# Fitting a nanobody to a DUF3168 protein

How can one binder satisfy opposite charges, exposed backbone and greasy side chains all at once? That is the problem posed by this site on a DUF3168 domain-containing protein from Nocardiaceae, where a helix carries an arginine beside a glutamate, with a strand and several loops nearby.

Target sequence: MTDLIVPASAETVLATLIREQMPAHLDVWVGTETPSPRTNPGHTLKVRVSRTPGGGMASHGQTDHVFALLECWADTEDEADDLAAVVRAIMKSSRSRTVLGCFIRWWKETSGPYRWPDESNQERYQFTGELLLKIG

Starting nanobody: QVQLVESGGGLVRPGGSLRLSCAASGSSSSIDTAGWYRQAPGKQRELVARITLSGRTYYADSVKGRFTISRDNAKNAVYLQMNSLKPEDTAVYYCNANLLDPSDGAYWGQGTQVTVSS

Folding the sequences together gives this model.
Amino acid sequence: MTDLIVPASAETVLATLIREQMPAHLDVWVGTETPSPRTNPGHTLKVRVSRTPGGGMASHGQTDHVFALLECWADTEDEADDLAAVVRAIMKSSRSRTVLGCFIRWWKETSGPYRWPDESNQERYQFTGELLLKIG
Amino acid sequence: QVQLVESGGGLVRPGGSLRLSCAASGSSSSIDTAGWYRQAPGKQRELVARITLSGRTYYADSVKGRFTISRDNAKNAVYLQMNSLKPEDTAVYYCNANLLDPSDGAYWGQGTQVTVSS
Repeated sequence: MTDLIVPASAETVLATLIREQMPAHLDVWVGTETPSPRTNPGHTLKVRVSRTPGGGMASHGQTDHVFALLECWADTEDEADDLAAVVRAIMKSSRSRTVLGCFIRWWKETSGPYRWPDESNQERYQFTGELLLKIG
Repeated sequence: QVQLVESGGGLVRPGGSLRLSCAASGSSSSIDTAGWYRQAPGKQRELVARITLSGRTYYADSVKGRFTISRDNAKNAVYLQMNSLKPEDTAVYYCNANLLDPSDGAYWGQGTQVTVSS
């Protein structure tokens, strides 16, 4: 009889990685939901990770090929750009880390950070990439 | 109706110690990153200490060497040991944490009063 094992989602794995590696002095909300006063009031620096269409499971369900969007908000353009640069560095160094039982085989950036404002009062920079996870 | 519940606040004399606890209720989800914040009357809320899932810690300069944040993953709880307390540590202390549930929500506790006075 085989026990059902439900691994952490790719989005949760990425959010936990970014929280773990974020420079300690930065007070940044990192999550997978749309930022709002409900989810994390009082944070002006925010990062959201989203899985985007593409990729999928391979190697008999042992690996997951993930397309991801990383969004970075701050009160000013320079701060949002700087936050995106930090998250970019975290992702660049992610190879071979294990997070929530999942092993990060590689990260490949597909589009570098660029300004993409939304309807909020904050500035947003975002970038995209691909992640290959070995499912734990 | 997930809640973080703080406890352990109270009145102590300068130089005394207190241990704050923060536990999640209403969910079986594990605590990811957690932190303690404090707010004194008329001041903005400030980050005091943070701990990651793996146990990496951060402390504000004003509390380094005096406060220790820790976690017990088996009890799904986070603690703040406060030693050598000073009157300027007087504040309401709040726990803030992300849970590992699929919504990945961040939650605040109700706060616990710490008063350091002669």

All structures here are predicted, and each mutant's effect is inferred from a model's assessment of the interface, not measured. Each mutant is compared with the parent sequence, the best design so far. Numbering runs sequentially along each chain, not by an antibody scheme, and residues are the binder's unless assigned to the target.

## 1. Positions 52 and 103

Thr52 in CDR2 hydrogen-bonds to and rests against target Glu20, while Ser103 in CDR3 grazes target Thr32 and Glu33. What do p.Thr52Asn and p.Ser103Tyr do?

Predicted affinity is about unchanged, so the parent sequence stays. Asn52 keeps threonine's contacts, and Tyr103 remains peripheral. The Leu53 backbone gains a hydrogen bond to target Glu20, but Asp32 comes close to that like charge and Asp104 loses a hydrogen bond, so gains and losses may cancel.

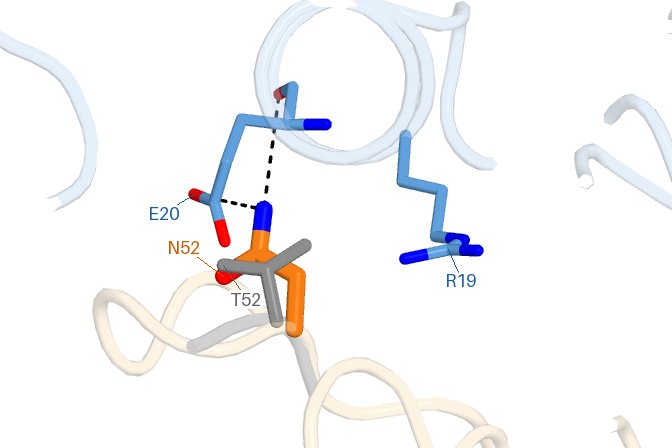
The p.Thr52Asn edit beside target Arg19 and Glu20, with the old side chain gray, the new one orange and target residues blue. Each close-up shows one of several predicted models, with close polar atoms joined by dashes; only those that persist from model to model count as bonds in the text.

## 2. Positions 54 and 105

Ser54 hydrogen-bonds to target Glu20, and Gly105 has no steady partner. How does a mutant with p.Ser54Arg and p.Gly105Thr fare?

It is less likely to bind, by the model, and has no reliable placement. Arginine could pair with glutamate in principle, but may be too long to replace serine's close hydrogen bond. Losing glycine's flexibility could also matter.

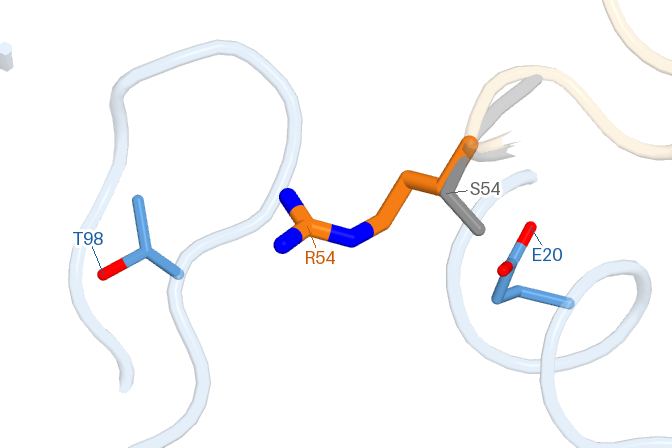
The p.Ser54Arg edit with target Glu20 and Thr98.

## 3. Positions 104 and 106

In CDR3, Asp104 forms a salt bridge with target Arg19, lies against target Gly31 and Thr32, and hydrogen-bonds to the latter's backbone. Ala106 only brushes target Trp29, Arg38 and Thr39. What follows from p.Asp104Glu and p.Ala106Tyr?

Predicted affinity increases greatly, and this mutant becomes the parent sequence. Glu104 trades the old contacts for a hydrogen bond to target Thr12. Tyr106 nestles against target Trp29, Thr39, Asn40 and His43, hydrogen-bonding to the histidine. Framework residues Tyr37 and Leu47 also gain packing, against target His43 and Asp27 respectively. The new ring probably fills space that alanine left empty, though either edit could contribute.

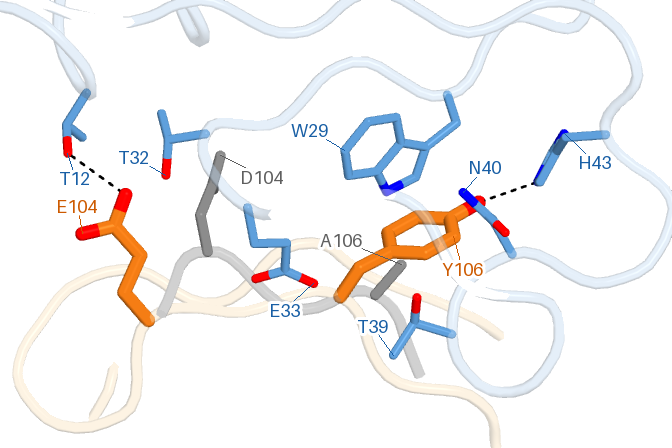
The p.Asp104Glu and p.Ala106Tyr edits among target Thr12, Trp29, Thr39, Asn40 and His43.

## 4. Positions 52 and 98

Thr52 hydrogen-bonds to and leans on target Glu20, and Asn98 in CDR3 does likewise with target Arg19. How does this helix receive p.Thr52Tyr and p.Asn98Tyr?

Predicted affinity decreases, and neither edit is kept. Both rings touch the helix, but both hydrogen bonds vanish, as does the bond from Arg50 to the backbone of target Leu26. The added bulk seems a poor exchange for polar contacts, even though Tyr106 now reaches target Val30.

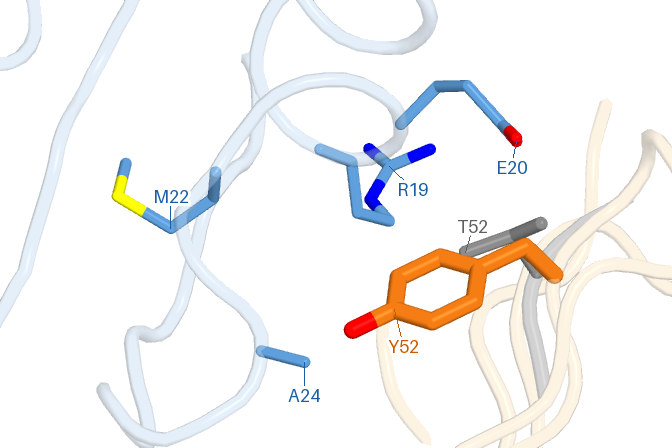
The p.Thr52Tyr edit with target Arg19, Glu20, Met22 and Ala24.

## 5. Positions 56 and 106

Arg56 in CDR2 hydrogen-bonds to the backbone of target Glu20 and Met22, while Tyr106 sits against target Trp29 and His43. What happens with p.Arg56Ile and p.Tyr106Ser?

By the model, binding becomes far less likely, with no dependable pose, and the parent sequence stands. Isoleucine's side chain cannot donate hydrogen bonds and serine cannot cover a ring's area, so either loss could be responsible.

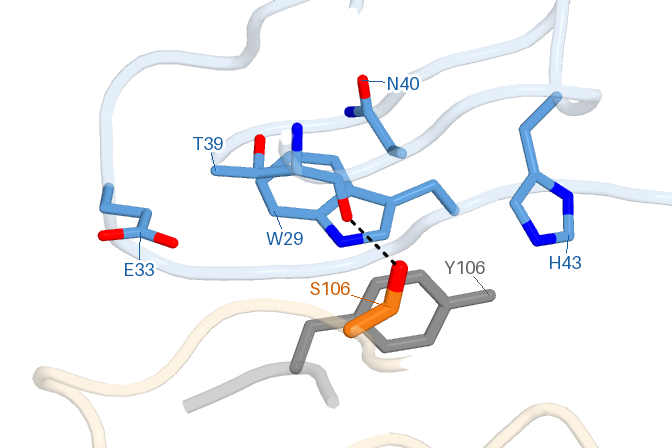
The p.Tyr106Ser edit with target Trp29, Thr39, Asn40 and His43.

## 6. Positions 33 and 52

Thr33 in CDR1 rests on target Arg19, next to where Thr52 engages target Glu20. What is the effect of p.Thr33Ala and p.Thr52Ser?

The mutant is more likely to bind, by the model, and both edits are carried forward. Ala33 still touches target Arg19, and Ser52 keeps the hydrogen bond to target Glu20 while giving up packing there. Tyr106 shifts a contact from target Asn40 to target Pro41. Removing two branched side chains may let the loops settle more comfortably against the helix.

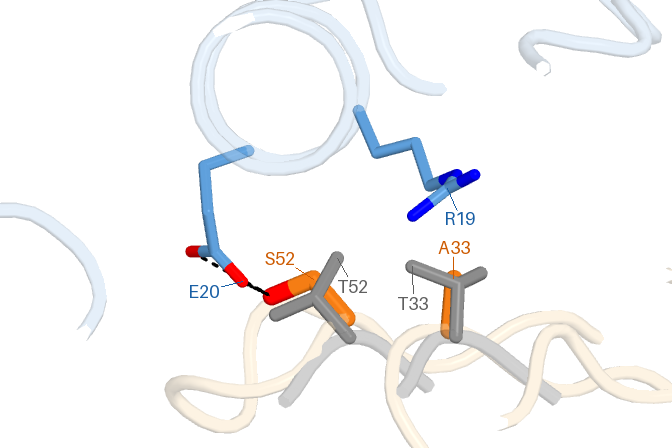
The p.Thr52Ser and p.Thr33Ala edits beside target Arg19 and Glu20.

## 7. Positions 58 and 101

Tyr58 in CDR2 lies against target Ala24 and His25, whereas Asp101 makes no lasting contact. Where do p.Tyr58Glu and p.Asp101Thr lead?

Predicted affinity decreases sharply, and the edits are dropped. The model cannot place this binder with confidence. Glutamate lacks the ring's flat surface and may bring negative charge too near target Asp27, although the second edit's share is unknown.

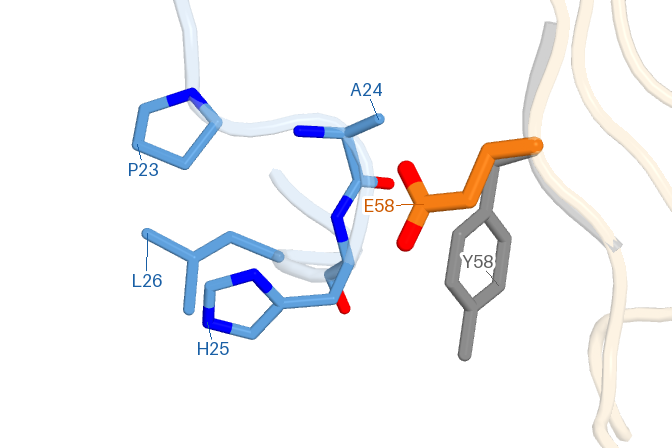
The p.Tyr58Glu edit, laid onto the earlier design's pose, with target Pro23, Ala24, His25 and Leu26.

## 8. Positions 28 and 54

Ser28 in CDR1 has no regular partner, while Ser54 hydrogen-bonds to target Glu20 through both backbone and side chain. What comes of p.Ser28His and p.Ser54Met?

This mutant is much less likely to bind, by the model, and is set aside without a trustworthy pose. Methionine, like arginine earlier, is long and lacks a hydroxyl, which suggests that position 54 needs a compact hydrogen-bond donor.

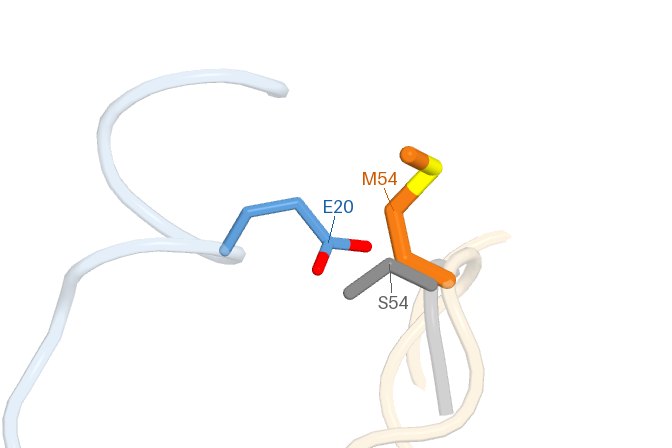
The p.Ser54Met edit beside target Glu20.

## 9. Positions 53 and 57

Leu53 offers a backbone hydrogen bond to target Glu20, and Thr57 skims target Ala24. How do p.Leu53Phe and p.Thr57Ile affect the design?

A large decrease in predicted affinity leaves the parent sequence in place. No convincing complex emerges, and the old contacts do not explain why, since phenylalanine has the same backbone donor. A change in the shape of CDR2 is one possibility.

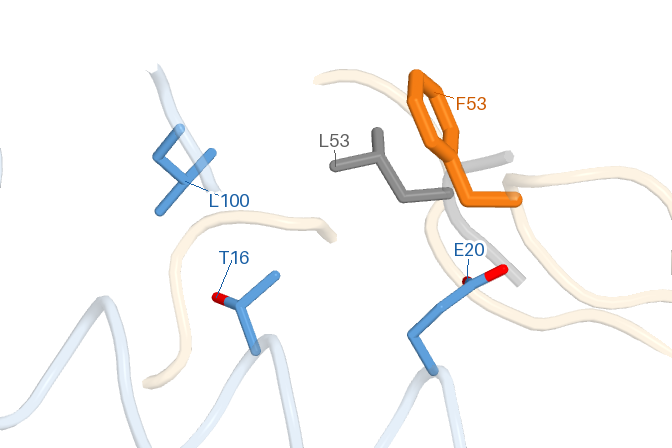
The p.Leu53Phe edit with target Thr16, Glu20 and Leu100.

## 10. Positions 52 and 100

Ser52 hydrogen-bonds to target Glu20, and the binder's Leu100 meets the target's own Leu100. What results from p.Ser52Arg and p.Leu100Arg?

Predicted affinity decreases steeply, so neither edit survives. The pose is uncertain, but Arg52 may crowd a spot suited to small polar groups, while Arg100 puts a charge into what was a hydrophobic contact.

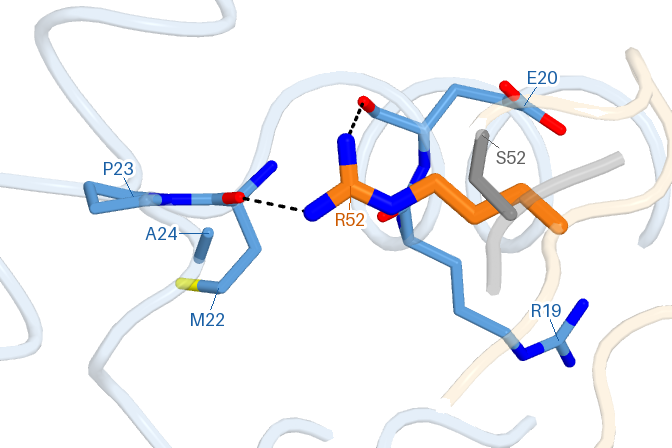
The p.Ser52Arg edit with target Arg19, Glu20, Met22 and Ala24.

## 11. Positions 58 and 100

Tyr58 covers target Ala24 and His25, and binder Leu100 touches target Leu100. What changes with p.Tyr58Trp and p.Leu100Asn?

The model finds the mutant far less likely to bind and cannot settle on its position, so the parent sequence remains. Tryptophan is aromatic but may be too broad here. Alternatively, polar asparagine may account for the loss by giving up the contact between leucines.

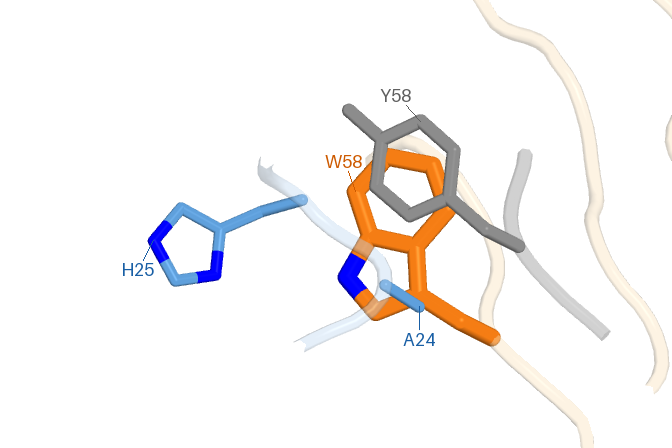
The p.Tyr58Trp edit beside target Ala24 and His25.

## 12. Positions 104 and 106

Glu104 hydrogen-bonds to target Thr12, while Tyr106 contacts target Trp29, Pro41 and His43. How do p.Glu104Asp and p.Tyr106Arg perform?

Predicted affinity decreases greatly, and the mutant, which lacks a credible pose, is discarded. The shorter aspartate may not reach target Thr12, and flexible, charged arginine is probably a poor stand-in for a rigid ring.

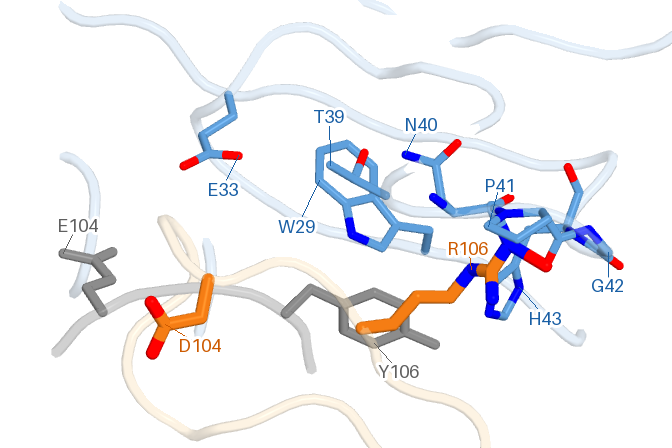
The p.Tyr106Arg and p.Glu104Asp edits with target Trp29, Glu33, Pro41 and His43.

## 13. Positions 33 and 106

Ala33 touches target Arg19, and Tyr106 both packs against and hydrogen-bonds to target His43. What if p.Ala33Thr and p.Tyr106Ala restore the starting residues?

Binding is much less likely, by the model, and the reversions are not kept. The binder's placement becomes unreliable, plausibly because the ring is gone. Yet the starting design had a defined interface with both residues, so their effect may depend on the surrounding sequence.

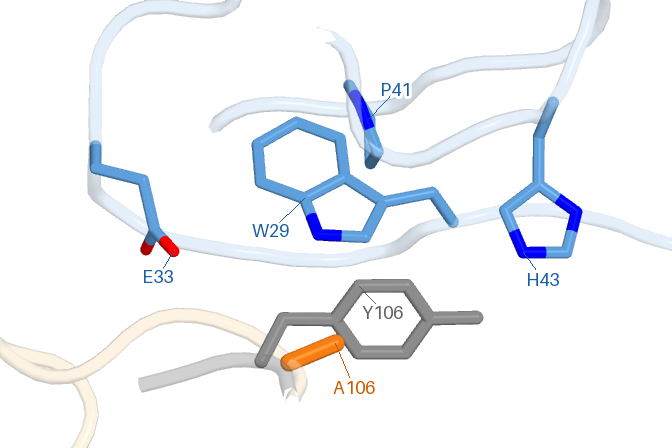
The p.Tyr106Ala edit, laid onto the earlier design's pose, with target Trp29, Pro41 and His43.

## 14. Positions 33 and 100

Ala33 sits against target Arg19, and binder Leu100 against target Leu100. What do p.Ala33Lys and p.Leu100Phe bring?

They bring a large decrease in predicted affinity and are left behind. No firm pose is available, but lysine would plausibly be repelled by target Arg19. Phenylalanine stays hydrophobic, though its shape may not fit where leucine does.

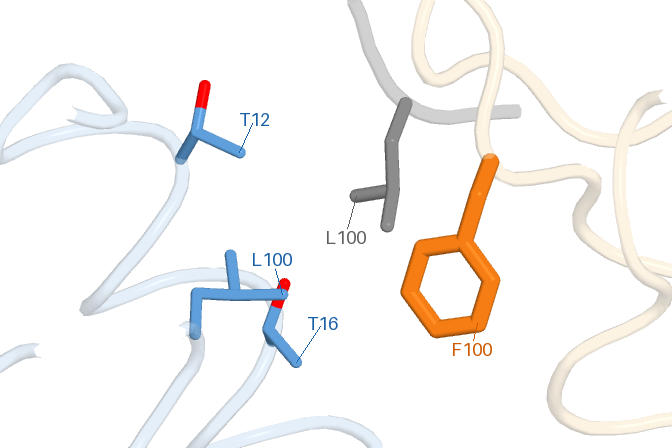
The binder's p.Leu100Phe edit with target Thr12, Thr16 and Leu100.

## 15. Positions 58 and 101

Tyr58 rests on target Ala24 and His25, and Asp101 has no steady contact. What is the outcome of p.Tyr58Leu and p.Asp101Ser?

Predicted affinity decreases, and the parent sequence holds. Leu58 keeps the ring's partners and adds target Asp27, Ser101 stays unengaged, and Trp108 gains a hydrogen bond to the backbone of target Thr39. However, Arg50 loses its bonds to the backbone of target Ala24 and Leu26, and Ala33 leaves target Arg19. Leucine may preserve local packing while disturbing its neighbors.

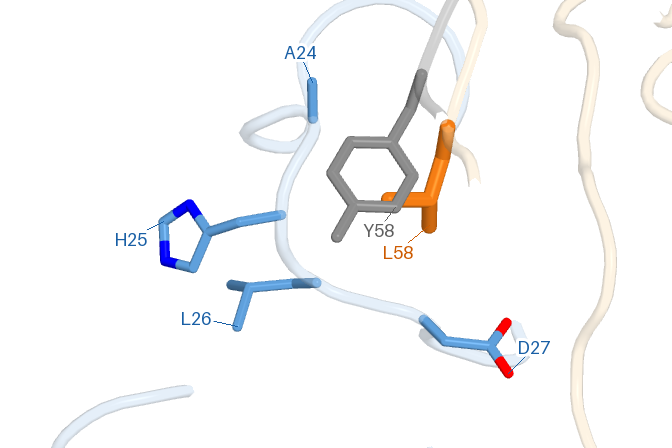
The p.Tyr58Leu edit with target Ala24, His25, Leu26 and Asp27.

## 16. Positions 58 and 96

Tyr58 packs against the target loop at Ala24 and His25, while Asn96 in CDR3 just reaches target His43. How does the design respond to p.Tyr58Arg and p.Asn96Phe?

It becomes far less likely to bind, by the model, and both edits are rejected. With no reliable complex to inspect, the reasons are tentative: arginine may fit the loop less well than tyrosine, or Phe96 may crowd the area around target His43.

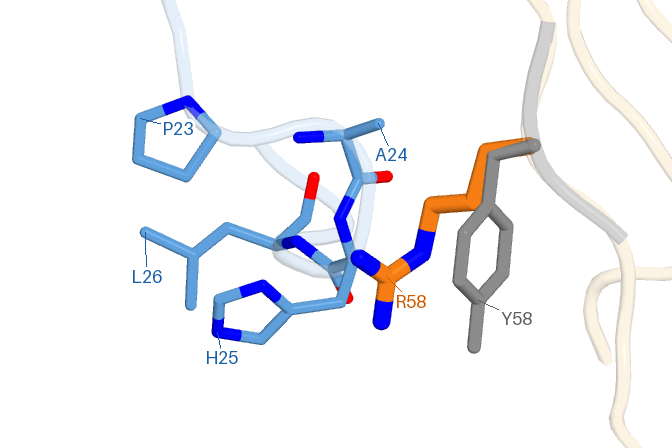
The p.Tyr58Arg edit, laid onto the earlier design's pose, with target Pro23, Ala24, His25 and Leu26.

## 17. Positions 56 and 106

Arg56 hydrogen-bonds to the backbone of target Glu20 and Met22, and Tyr106 to target His43. What follows from p.Arg56Ser and p.Tyr106Phe?

Predicted affinity decreases sharply, the pose becomes doubtful, and the parent sequence is retained. Phenylalanine keeps the ring but lacks the hydroxyl, so it is tempting to blame that missing group. Serine, however, probably cannot span arginine's reach, which could equally explain the result.

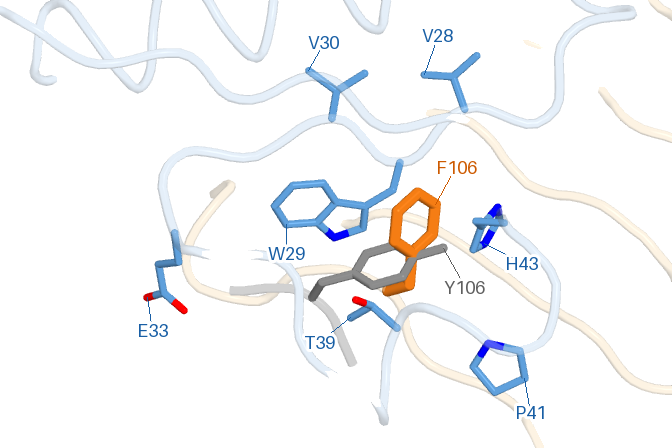
The p.Tyr106Phe edit with target Trp29, Val30, Pro41 and His43.

## 18. Positions 96 and 101

Asn96 makes only glancing contact with target His43, and Asp101 has no lasting partner. What do p.Asn96Ala and p.Asp101Glu do?

Predicted affinity increases, making this mutant the parent sequence. Ala96 has no steady target contact, while Glu101 hydrogen-bonds to target Ser9. Glutamate's extra methylene probably supplies reach that aspartate and serine lack, though trimming position 96 may also help.

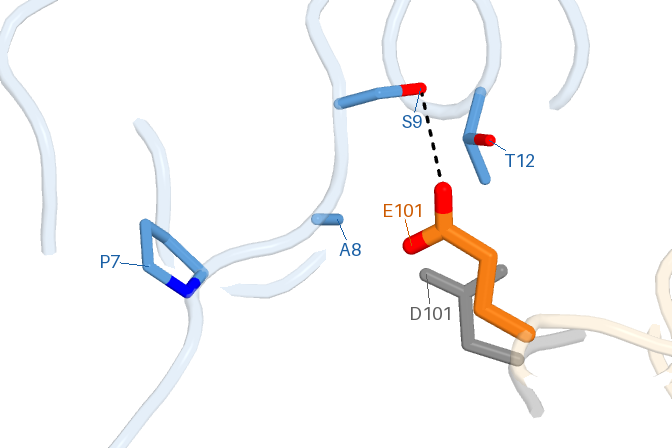
The p.Asp101Glu edit with target Pro7, Ala8, Ser9 and Thr12.

## What this target wants from a binder

The best design is mutant 18, with a confidently modelled interface and far higher predicted affinity than the start. It carries p.Thr33Ala, p.Thr52Ser, p.Asn96Ala, p.Asp101Glu, p.Asp104Glu and p.Ala106Tyr.

Final sequence: QVQLVESGGGLVRPGGSLRLSCAASGSSSSIDAAGWYRQAPGKQRELVARISLSGRTYYADSVKGRFTISRDNAKNAVYLQMNSLKPEDTAVYYCAANLLEPSEGYYWGQGTQVTVSS

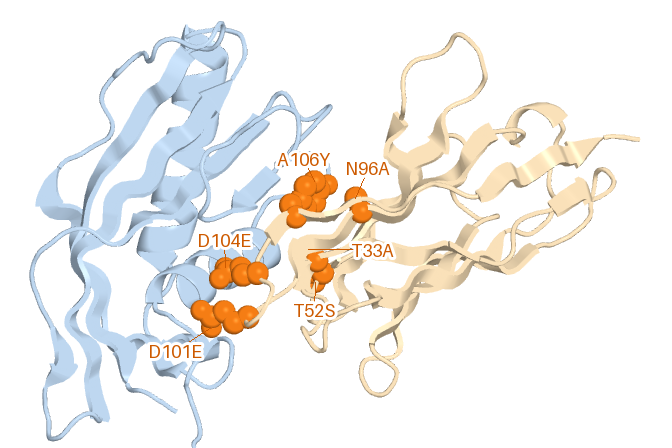
The whole final complex, with the target pale blue, the binder pale orange and side chains that differ from the start as orange spheres.

Along the target helix, the predictions favor compact side chains. Ser52, Ser54 and the Leu53 backbone hydrogen-bond to target Glu20, while acidic Asp32, small Ala33 and polar Asn98 surround target Arg19. Longer side chains suit the other polar contacts: Arg50 and Arg56 reach the target backbone, Arg50 pairs with target Asp27, and Glu101 and Glu104 reach target Ser9 and Thr12.

For packing, the predictions favor Tyr106 against target Trp29 and His43, Tyr58 against target Ala24 and His25, and binder Leu100 against target Leu100, supported by framework Tyr37, Leu47 and Trp108. Because edits came in pairs, individual preferences remain inferences. Within that limit, the predictions argue against bulky residues at positions 52 to 54, positive charge at 33 or 100, and replacing Arg56, Tyr58, Leu100 or Tyr106.